# An antibody Fv against a single-stranded DNA-binding protein

The surface covered by this antibody Fv comprised part of a helix, the loop following it, and a neighbouring strand of the single-stranded DNA-binding protein from Fructobacillus fructosus. All structures and binding effects described here came from a predictive model, not from experiments.

Target sequence: MINRVVLTGRLTKDVEVRYTQSGVAVGSFNLAVQRPFKDANGERESDFINAVIWRKAAENFANFTGKGALVAIEGRLQTRN

Starting design: VH: QVQLTESGPGLVAPSQSLSITCTVSGFSITGQKMHWVRQPPGKGLEWLVVILNDRNIDYNSALKSRLSISKDNSKSQVFLKMNSLQTDDTAMYYCARELAIAYWGQGTTLTVSS VL: DIELTQSPATLSVTPGDSVSLSCRASQSVKQQLHWYQQKSHESPRLLIKYAFVLESGIPSRFSGSGSGTDFTLSINSVETEDFGMYFCQQNYEYPYTFGGGTKLEIK

Folding the sequences together gives this model.
């Protein structure tokens, strides 16, 4: 079944890297995605999306980005409690 | 292979400014976070600043008013400037690459004395 | 700022002993705690990243554990080349900070 998300936004902080017990890199980050419309005050609100990136891509992403960086991501949507 | 080499003035009088250059070989500094860290003689390490690019810089807040950093990706160089030097700024100054700061330069000694 | 407190300040040991060095953070840094070795007149050398991940080229007698605020670097069977200074460092939030260090010296 199709599950694909494509977002452009700015990192709200540096990517948080951690490693699993088996040595796999995991990058956690939060993306501010500006809404396409203005509110009653003329301001554009943002949606704040938590995302996870794995393995070498996590290390690379953390190394070449930082807070405020404009990035594009493609992935799949997951829910968590 | 991977090398980071700091060069600076060595000895500077109080109230003067420091300019140090880190020259990098073995990897591209484009898109790489680069750090400056100092170590006073016989003491611990103090992180100063990180630069990813001219829009993404984070300074140690205690030193922010005196520090500036820039990098020239085409020359593989990172530049640190510190104003209003005092004797307690005497230290070894290191440049380093991001990701748990795995690659460090050899350091350059700065002595601030009259 | 996140303060890192290392203990003990000095460890005097004989080669072959096993030792543990402590680093305590003033607030949680999750796994973003790293360990460095520094010998006299040398640059710091990364040993352990992200609390427990051994850096490439580092001997397996080094290991790390902990998360949150309490972290340990262990050296199983200390060798003569292991004497020197050991620092912990956090990169959880700016400014990045280092511990004051533990000196590992020959008894």
């Amino acid at each position: 079944m199709i599950n694909r998300v494509v977002l452009t936004g700015r990192l709200t902080k540096d990517v948080e890297v951690r490693y699993t017990q088996s040595g796999v890199a995991v990058g956690s980050f939060n993306l501010a995605v500006q809404r396409p419309f203005k509110d009653a005050n003329g301001e554009r609100e943002s949606d704040f999306i938590n995302a996870v990136i794995w393995r070498k891509a996590a290390e690379n992403f953390a190394n070449f980005t930082g807070k405020g960086a404009l990035v594009a991501i493609e992935g799949r949507l997951q829910t968590r409690n | 292979q991977v090398q980071l080499t700091e060069s600076g003035p060595g000895l500077v009088a109080p109230s003067q400014s420091l300019s140090i250059t880190c020259t990098v070989s073995g990897f591209s500094i484009t898109g790489q976070k680069m750090h400056w860290v100092r170590q006073p003689p016989g003491k611990g390490l103090e992180w100063l600043v990180v630069i990813l690019n001219d829009r993404n810089i984070d300074y140690n807040s205690a030193l922010k008013s005196r520090l500036s950093i820039s990098k020239d990706n085409s020359k593989s160089q990172v530049f640190l400037k510190m104003n209003s030097l005092q004797t307690d700024d005497t230290a070894m100054y290191y440049c380093a690459r991001e990701l748990a700061i795995a690659y460090w330069g050899q350091g350059t000694t700065l002595t601030v004395s009259s | 700022d996140i303060e890192l407190t290392q203990s003990p300040a000095t460890l005097s040991v004989t080669p072959g002993d096993s030792v543990s060095l402590s680093c305590r953070a003033s607030q949680s840094v999750k796994q973003q705690l790293h360990w460095y070795q520094q010998k006299s007149h040398e640059s710091p050398r990364l040993l352990i990243k992200y609390a427990f991940v051994l850096e490439s080229g580092i001997p397996s007698r080094f290991s790390g554990s902990g998360s949150g605020t309490d972290f340990t670097l262990s050296i199983n069977s200390v060798e003569t080349e292991d004497f020197g200074m050991y620092f912990c460092q956090q990169n959880y939030e700016y400014p990045y900070t280092f511990g004051g260090g533990t000196k590992l010296e020959i008894k």

Numbering runs sequentially along each chain, without an antibody numbering scheme. Initially, the heavy chain lay over the target's helix and loop from E59 to K67, while the light chain covered the strand from E16 to T20. Both reached target D14. Each design was compared with the parent sequence, meaning the best one so far.

## Heavy N56D + light Y50M + light Y92S

The predicted effect of heavy N56D + light Y50M + light Y92S was strongly negative. In the parent sequence, heavy N56 rested on target G66 and hydrogen-bonded to the K67 backbone, light Y50 lay against target V17 and Y19, and light Y92 grazed target E16. The variant could not be placed reliably, and no single change could be blamed.

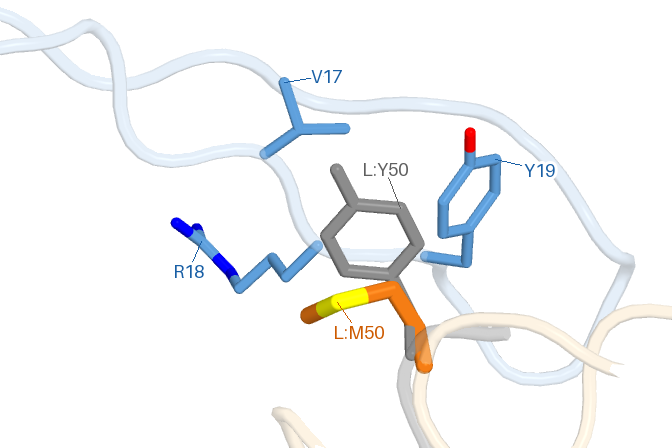
Light Y50M beside target V17, R18 and Y19, with the old side chain gray, the new one orange and target residues blue. Dashes in these pictures mark polar contacts in a single prediction; some don't hold up in repeat predictions, and the text doesn't count them.

## Light K49L + Y50H + V53A

Light K49L + Y50H + V53A also had a large negative predicted effect. All three original residues bordered target Y19, although framework K49 only brushed it. Smaller side chains at light 50 and 53 may have left that ring poorly covered, but no dependable complex emerged to show this.

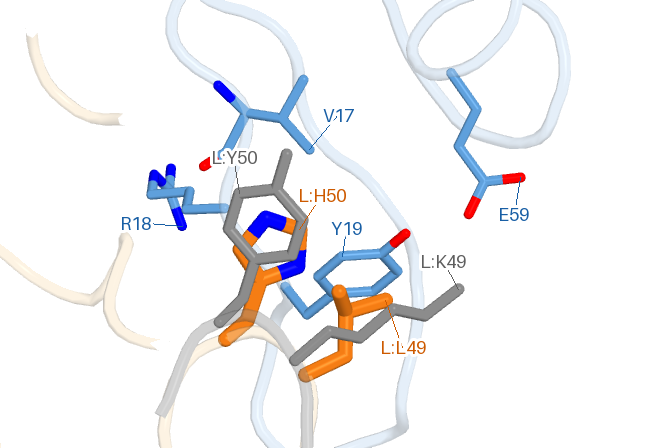
Light Y50H and K49L, superposed on the parent's pose, near target V17, Y19 and E59.

## Light Y50Q

On its own, light Y50Q had a strongly negative predicted effect. The CDR-L2 tyrosine had covered target V17 and Y19, and without it the binding mode became uncertain. Flexible, polar glutamine probably could not replace a broad aromatic face. Losing this ring could also have accounted for both earlier results.

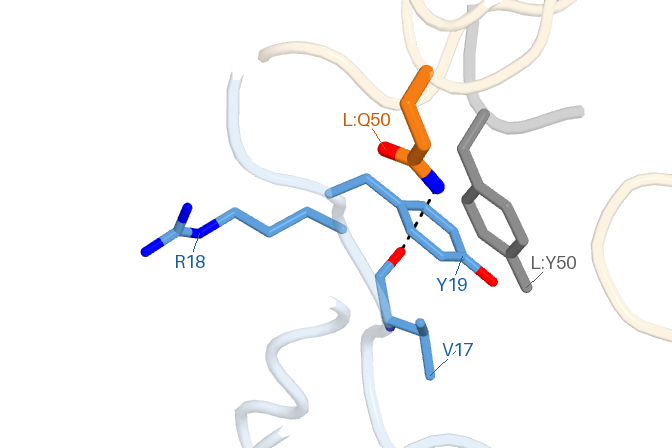
Light Y50Q with target V17, R18 and Y19.

## Heavy L52Q

For heavy L52Q, the predicted effect was neutral. This CDR-H2 position exchanged packing against target F64 and T65 for a hydrogen bond to the T65 backbone. Heavy K33 lost its own bond to that backbone, while heavy Q32 settled against target F64, so gains and losses apparently cancelled.

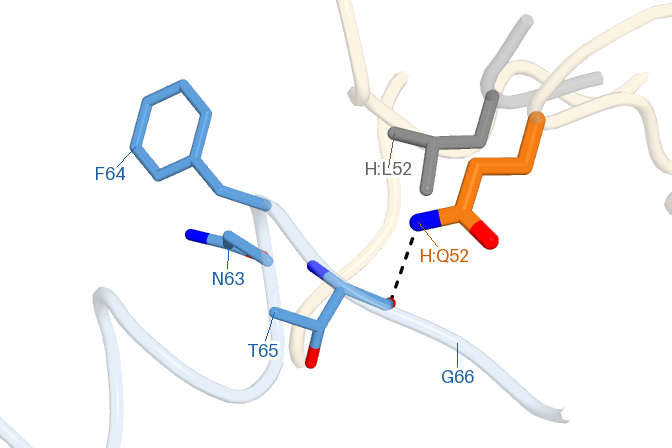
Heavy L52Q beside target N63 through G66.

## Light Y96N

Light Y96N made essentially no predicted difference. The CDR-L3 tyrosine had only skimmed target D14, and asparagine made no lasting contact, suggesting that there was little to lose.

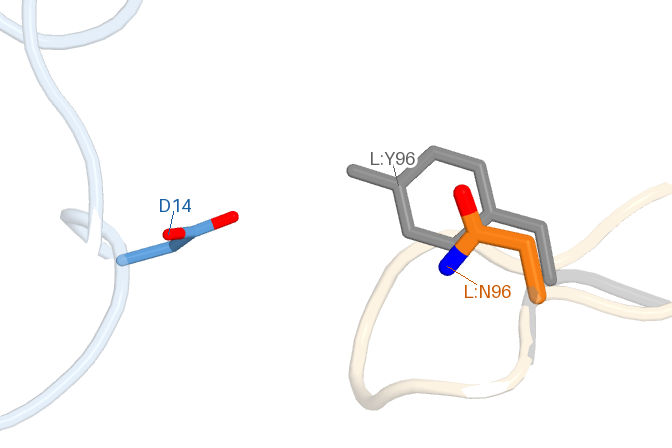
Light Y96N near target D14.

## Heavy L99D

The predicted effect of heavy L99D was negligible. Leucine in CDR-H3 had leaned on target E59 and N63, whereas aspartate scarcely reached N63. New packing by heavy Q32 on target F64 and heavy E98 on target N63 may have compensated.

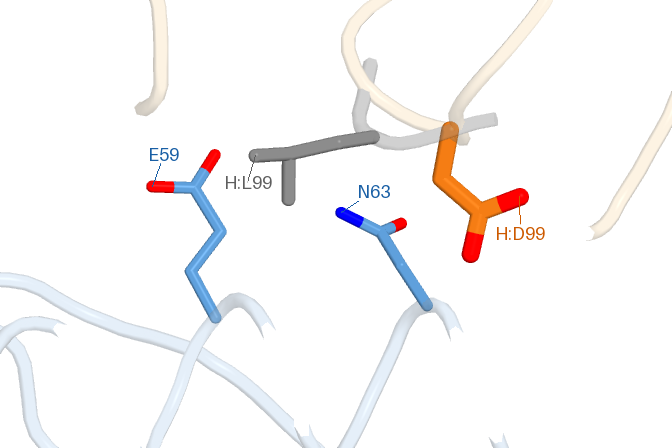
Heavy L99D with target E59 and N63.

## Heavy L52V + light Y94K

Together, heavy L52V + light Y94K had a neutral predicted effect. Valine kept only a glancing contact with target F64. In CDR-L3, lysine replaced tyrosine's hydrogen bond and packing at target D14 with a salt bridge, but heavy K33 lost its bridge there. The carboxylate seemingly just changed partners. The starting design remained the parent sequence.

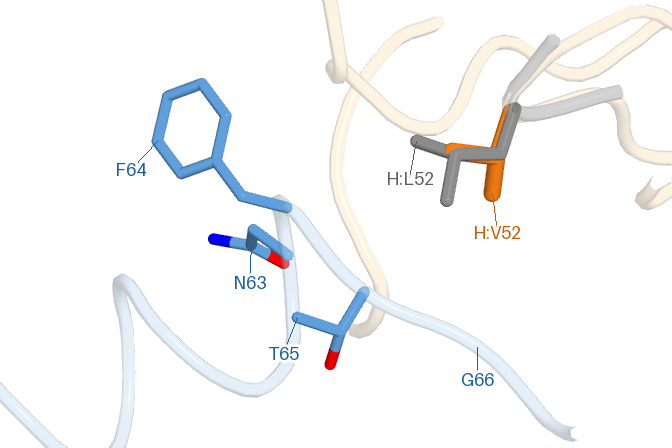
Heavy L52V beside target N63 through G66.

## Heavy L52N + L99V

The predicted effect of heavy L52N + L99V was strongly positive, and this design became the parent sequence. Heavy N52 kept leucine's contact with target T65 and hydrogen-bonded to the F64 backbone. Heavy V99 lay against target A62 and N63 instead of E59 and N63, and its backbone bonded to N63.

Nearby, heavy Q32 met target F64, heavy E98 met target N63, and heavy K33 formed a main-chain hydrogen bond with N63 while losing its bridge to target D14. The compact side chains plausibly let the heavy loops fit the helix more closely, although neither change was tested alone.

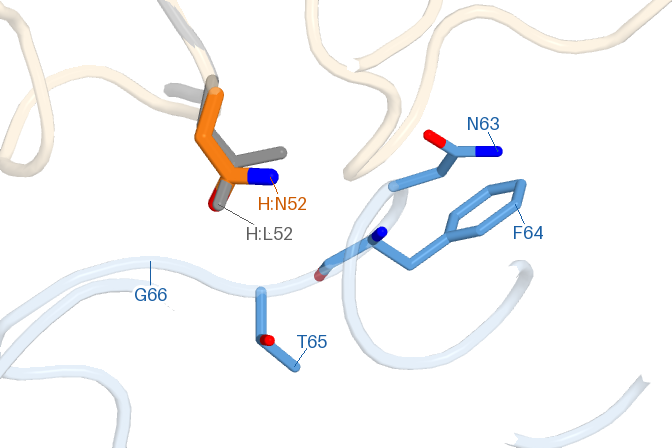
Heavy L52N beside target N63 through G66.

## Heavy E98N

Heavy E98N had a positive predicted effect and was carried forward. Glutamate in CDR-H3 had simply rested against target N63; asparagine kept that contact and added a hydrogen bond. An amide can both donate and accept hydrogen bonds, which probably suited the target's amide. The gain came despite heavy R55 approaching the similarly charged target R10.

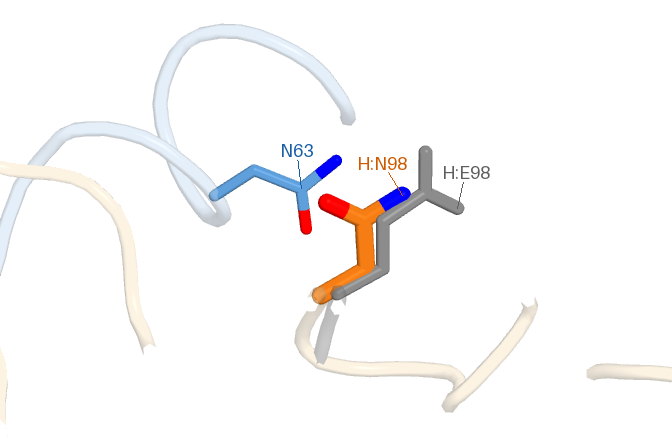
Heavy E98N with target N63.

## Light Y96L

With light Y96L, the predicted effect was neutral, and the parent sequence was retained. Neither side chain engaged the target steadily. Light F52 gained contact with target T20, without evident benefit.

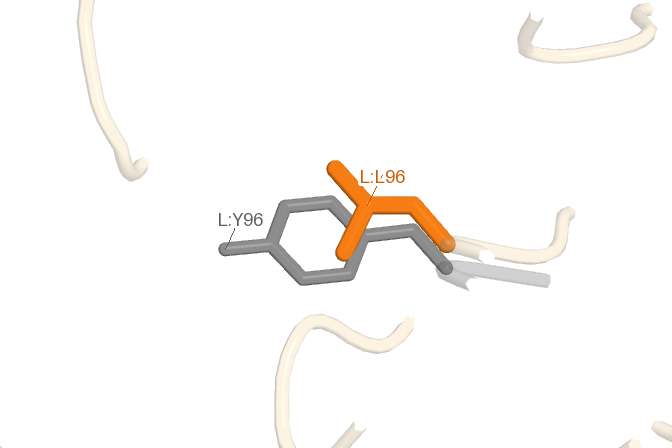
Light Y96L, with no target residue near enough to draw.

## Heavy Q32L + D58N + A102D

Heavy Q32L + D58N + A102D produced a positive predicted effect and became the parent sequence. In CDR-H1, glutamine had contacted target F64, whereas leucine spanned N63 and F64. Heavy N52 also gained a bond to the target N63 backbone. Heavy 58 and 102 had no persistent target contact before or after. Better nonpolar packing was therefore a plausible explanation, but the three contributions were not separated.

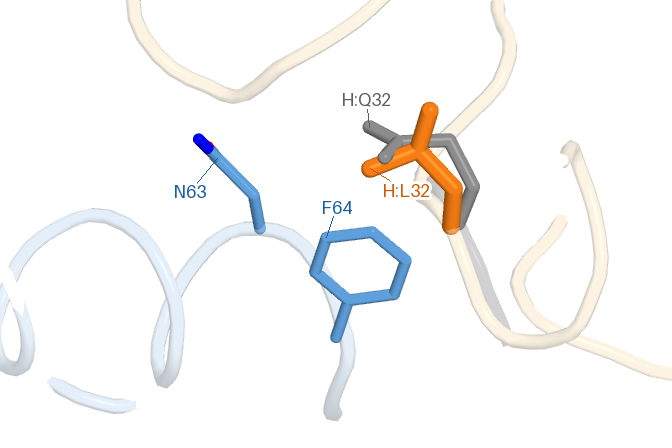
Heavy Q32L with target N63 and F64.

## Light Y96A

The predicted effect of light Y96A was negligible, and the change was not kept. A marginal contact with target D14 disappeared, as did packing between light Q31 and target R18. Tolerance of asparagine, leucine and alanine suggested that light 96 was peripheral.

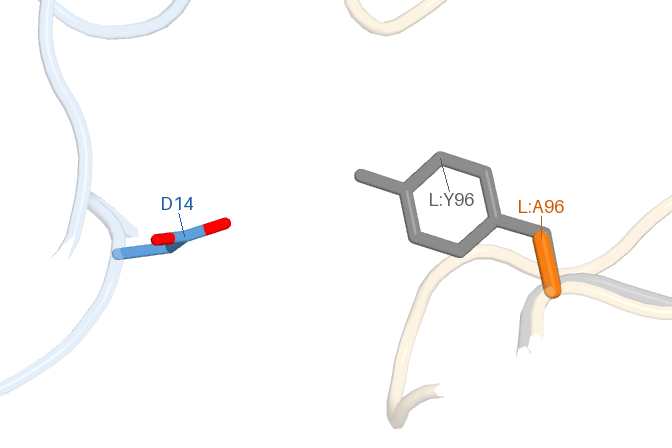
Light Y96A near target D14.

## Heavy L32S + N52L + V99A

Heavy L32S + N52L + V99A was neutral in its predicted effect and was not adopted. Serine hardly reached target N63 and F64, leucine traded asparagine's hydrogen bonds for packing on target T65, G66 and A69, and alanine preserved valine's contacts. Heavy N56 and N98 lost hydrogen bonds, but heavy K33 and N53 closed against target F64, with N53 adding a main-chain bond. This rearrangement apparently offset the losses.

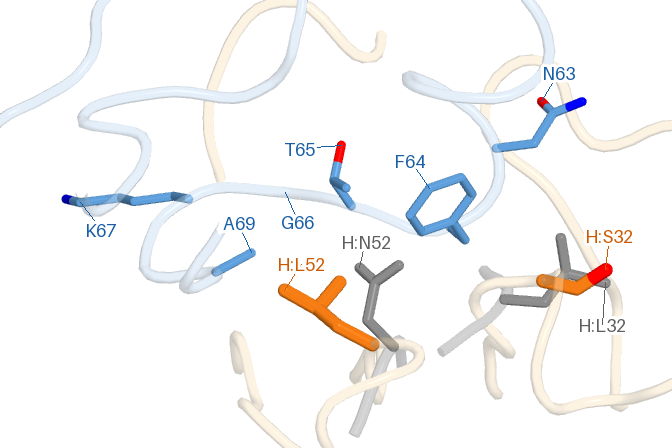
Heavy N52L and L32S beside target N63 through K67 and A69.

## Heavy L32N

For heavy L32N, the predicted effect was negative, so leucine stayed. Asparagine left target F64 and only grazed N63. Heavy N52 lost its bonds to the target backbone, and heavy K33 lost the bridge to target D14 that it had regained. New contacts from heavy N58, heavy V99 and light K30 did not make up the difference. A short polar residue here seemed costly without compensation like that accompanying serine.

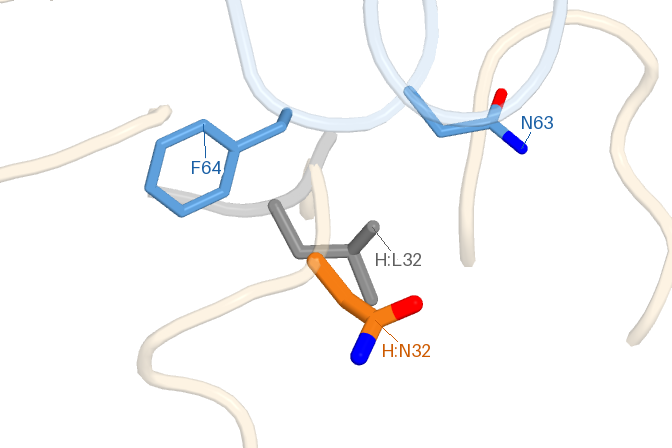
Heavy L32N with target N63 and F64.

## Heavy G31L + heavy L32T + light K49F

A large negative predicted effect followed heavy G31L + heavy L32T + light K49F. In the parent sequence, heavy G31 skirted target N63 to T65, heavy L32 covered target N63 and F64, and light K49 formed a salt bridge with target E59. Crowding at the glycine, reduced packing or the lost charge could each have contributed, but the variant had no reliable placement to distinguish them.

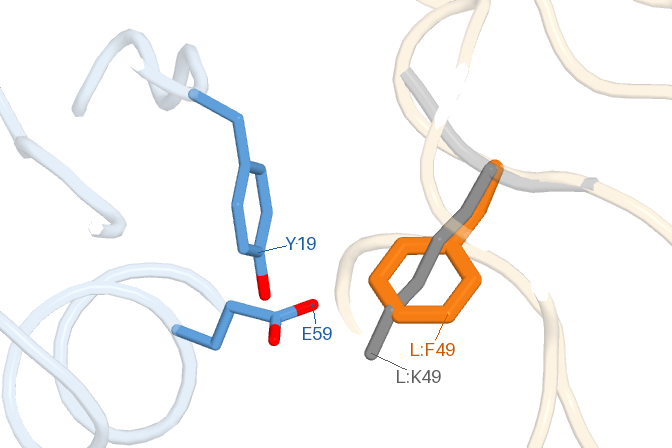
Light K49F, superposed on the parent's pose, near target Y19 and E59.

## Heavy N52Y + light Y50R

The predicted effect of heavy N52Y + light Y50R was strongly negative. Heavy N52 had bonded to the backbone of target N63 and T65, and light Y50 had lain against target V17, Y19 and E59. No trustworthy complex was obtained. Losing the light tyrosine may have sufficed, so the cost of a bulky ring at heavy 52 remained unknown.

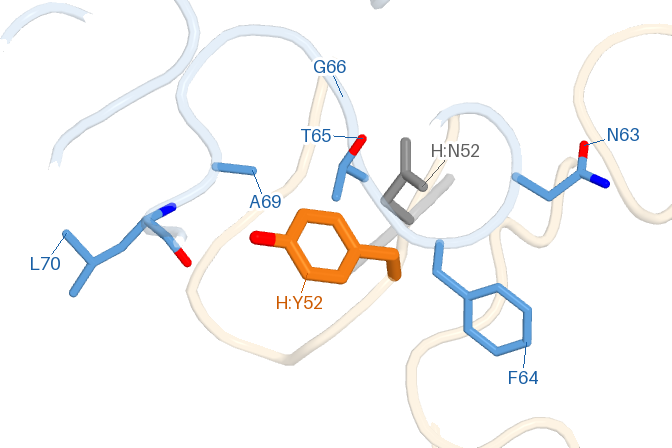
Heavy N52Y beside target N63 through G66, A69 and L70.

## Heavy Q32L + L52N + D58N + E98N + L99V + A102D

The best design carried these six heavy changes and the original light chain. Their combined predicted effect was strongly positive relative to the start, and the interface was modelled with confidence.

Final design: VH: QVQLTESGPGLVAPSQSLSITCTVSGFSITGLKMHWVRQPPGKGLEWLVVINNDRNINYNSALKSRLSISKDNSKSQVFLKMNSLQTDDTAMYYCARNVAIDYWGQGTTLTVSS VL: DIELTQSPATLSVTPGDSVSLSCRASQSVKQQLHWYQQKSHESPRLLIKYAFVLESGIPSRFSGSGSGTDFTLSINSVETEDFGMYFCQQNYEYPYTFGGGTKLEIK

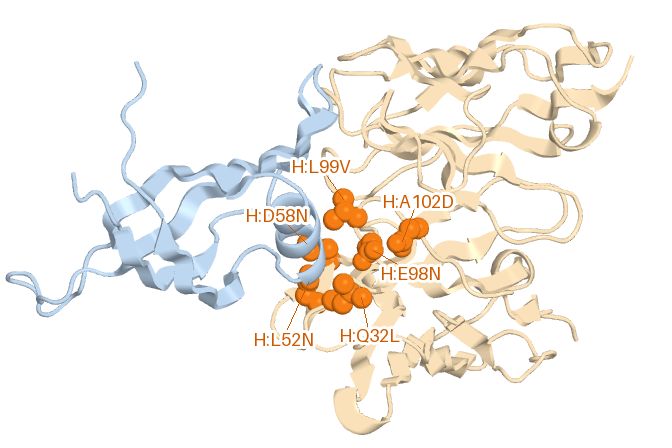
The final complex, with the target pale blue, the binder pale orange and the changed side chains as orange spheres.

## What this target wants from a binder

Along the strand, the predictions favored tyrosine at light 50 against target V17 and Y19, with light F52 and V53 also surrounding Y19. Light Q31 and Q32 bonded to the strand's backbone. Lysines paired with the target's acids: heavy K33 with D14, light K30 with E16, and light K49 with E59. Light Y94 also bonded to target D14, although none of these supporting residues was changed alone.

Around target A62 to T65, the predictions favored leucine at heavy 32, asparagine at heavy 98, and asparagine at heavy 52 combined with valine at heavy 99. This set joined close packing with hydrogen bonds to target N63 and the nearby backbone. Heavy 52 and 99 tolerated alternatives, and light 96 mattered little.

The predictions argued most clearly against replacing light Y50, since every design lacking it fared far worse. They also disfavored an uncompensated short polar residue at heavy 32, and the combination of bulk at heavy 31, threonine at heavy 32 and loss of the light K49 charge.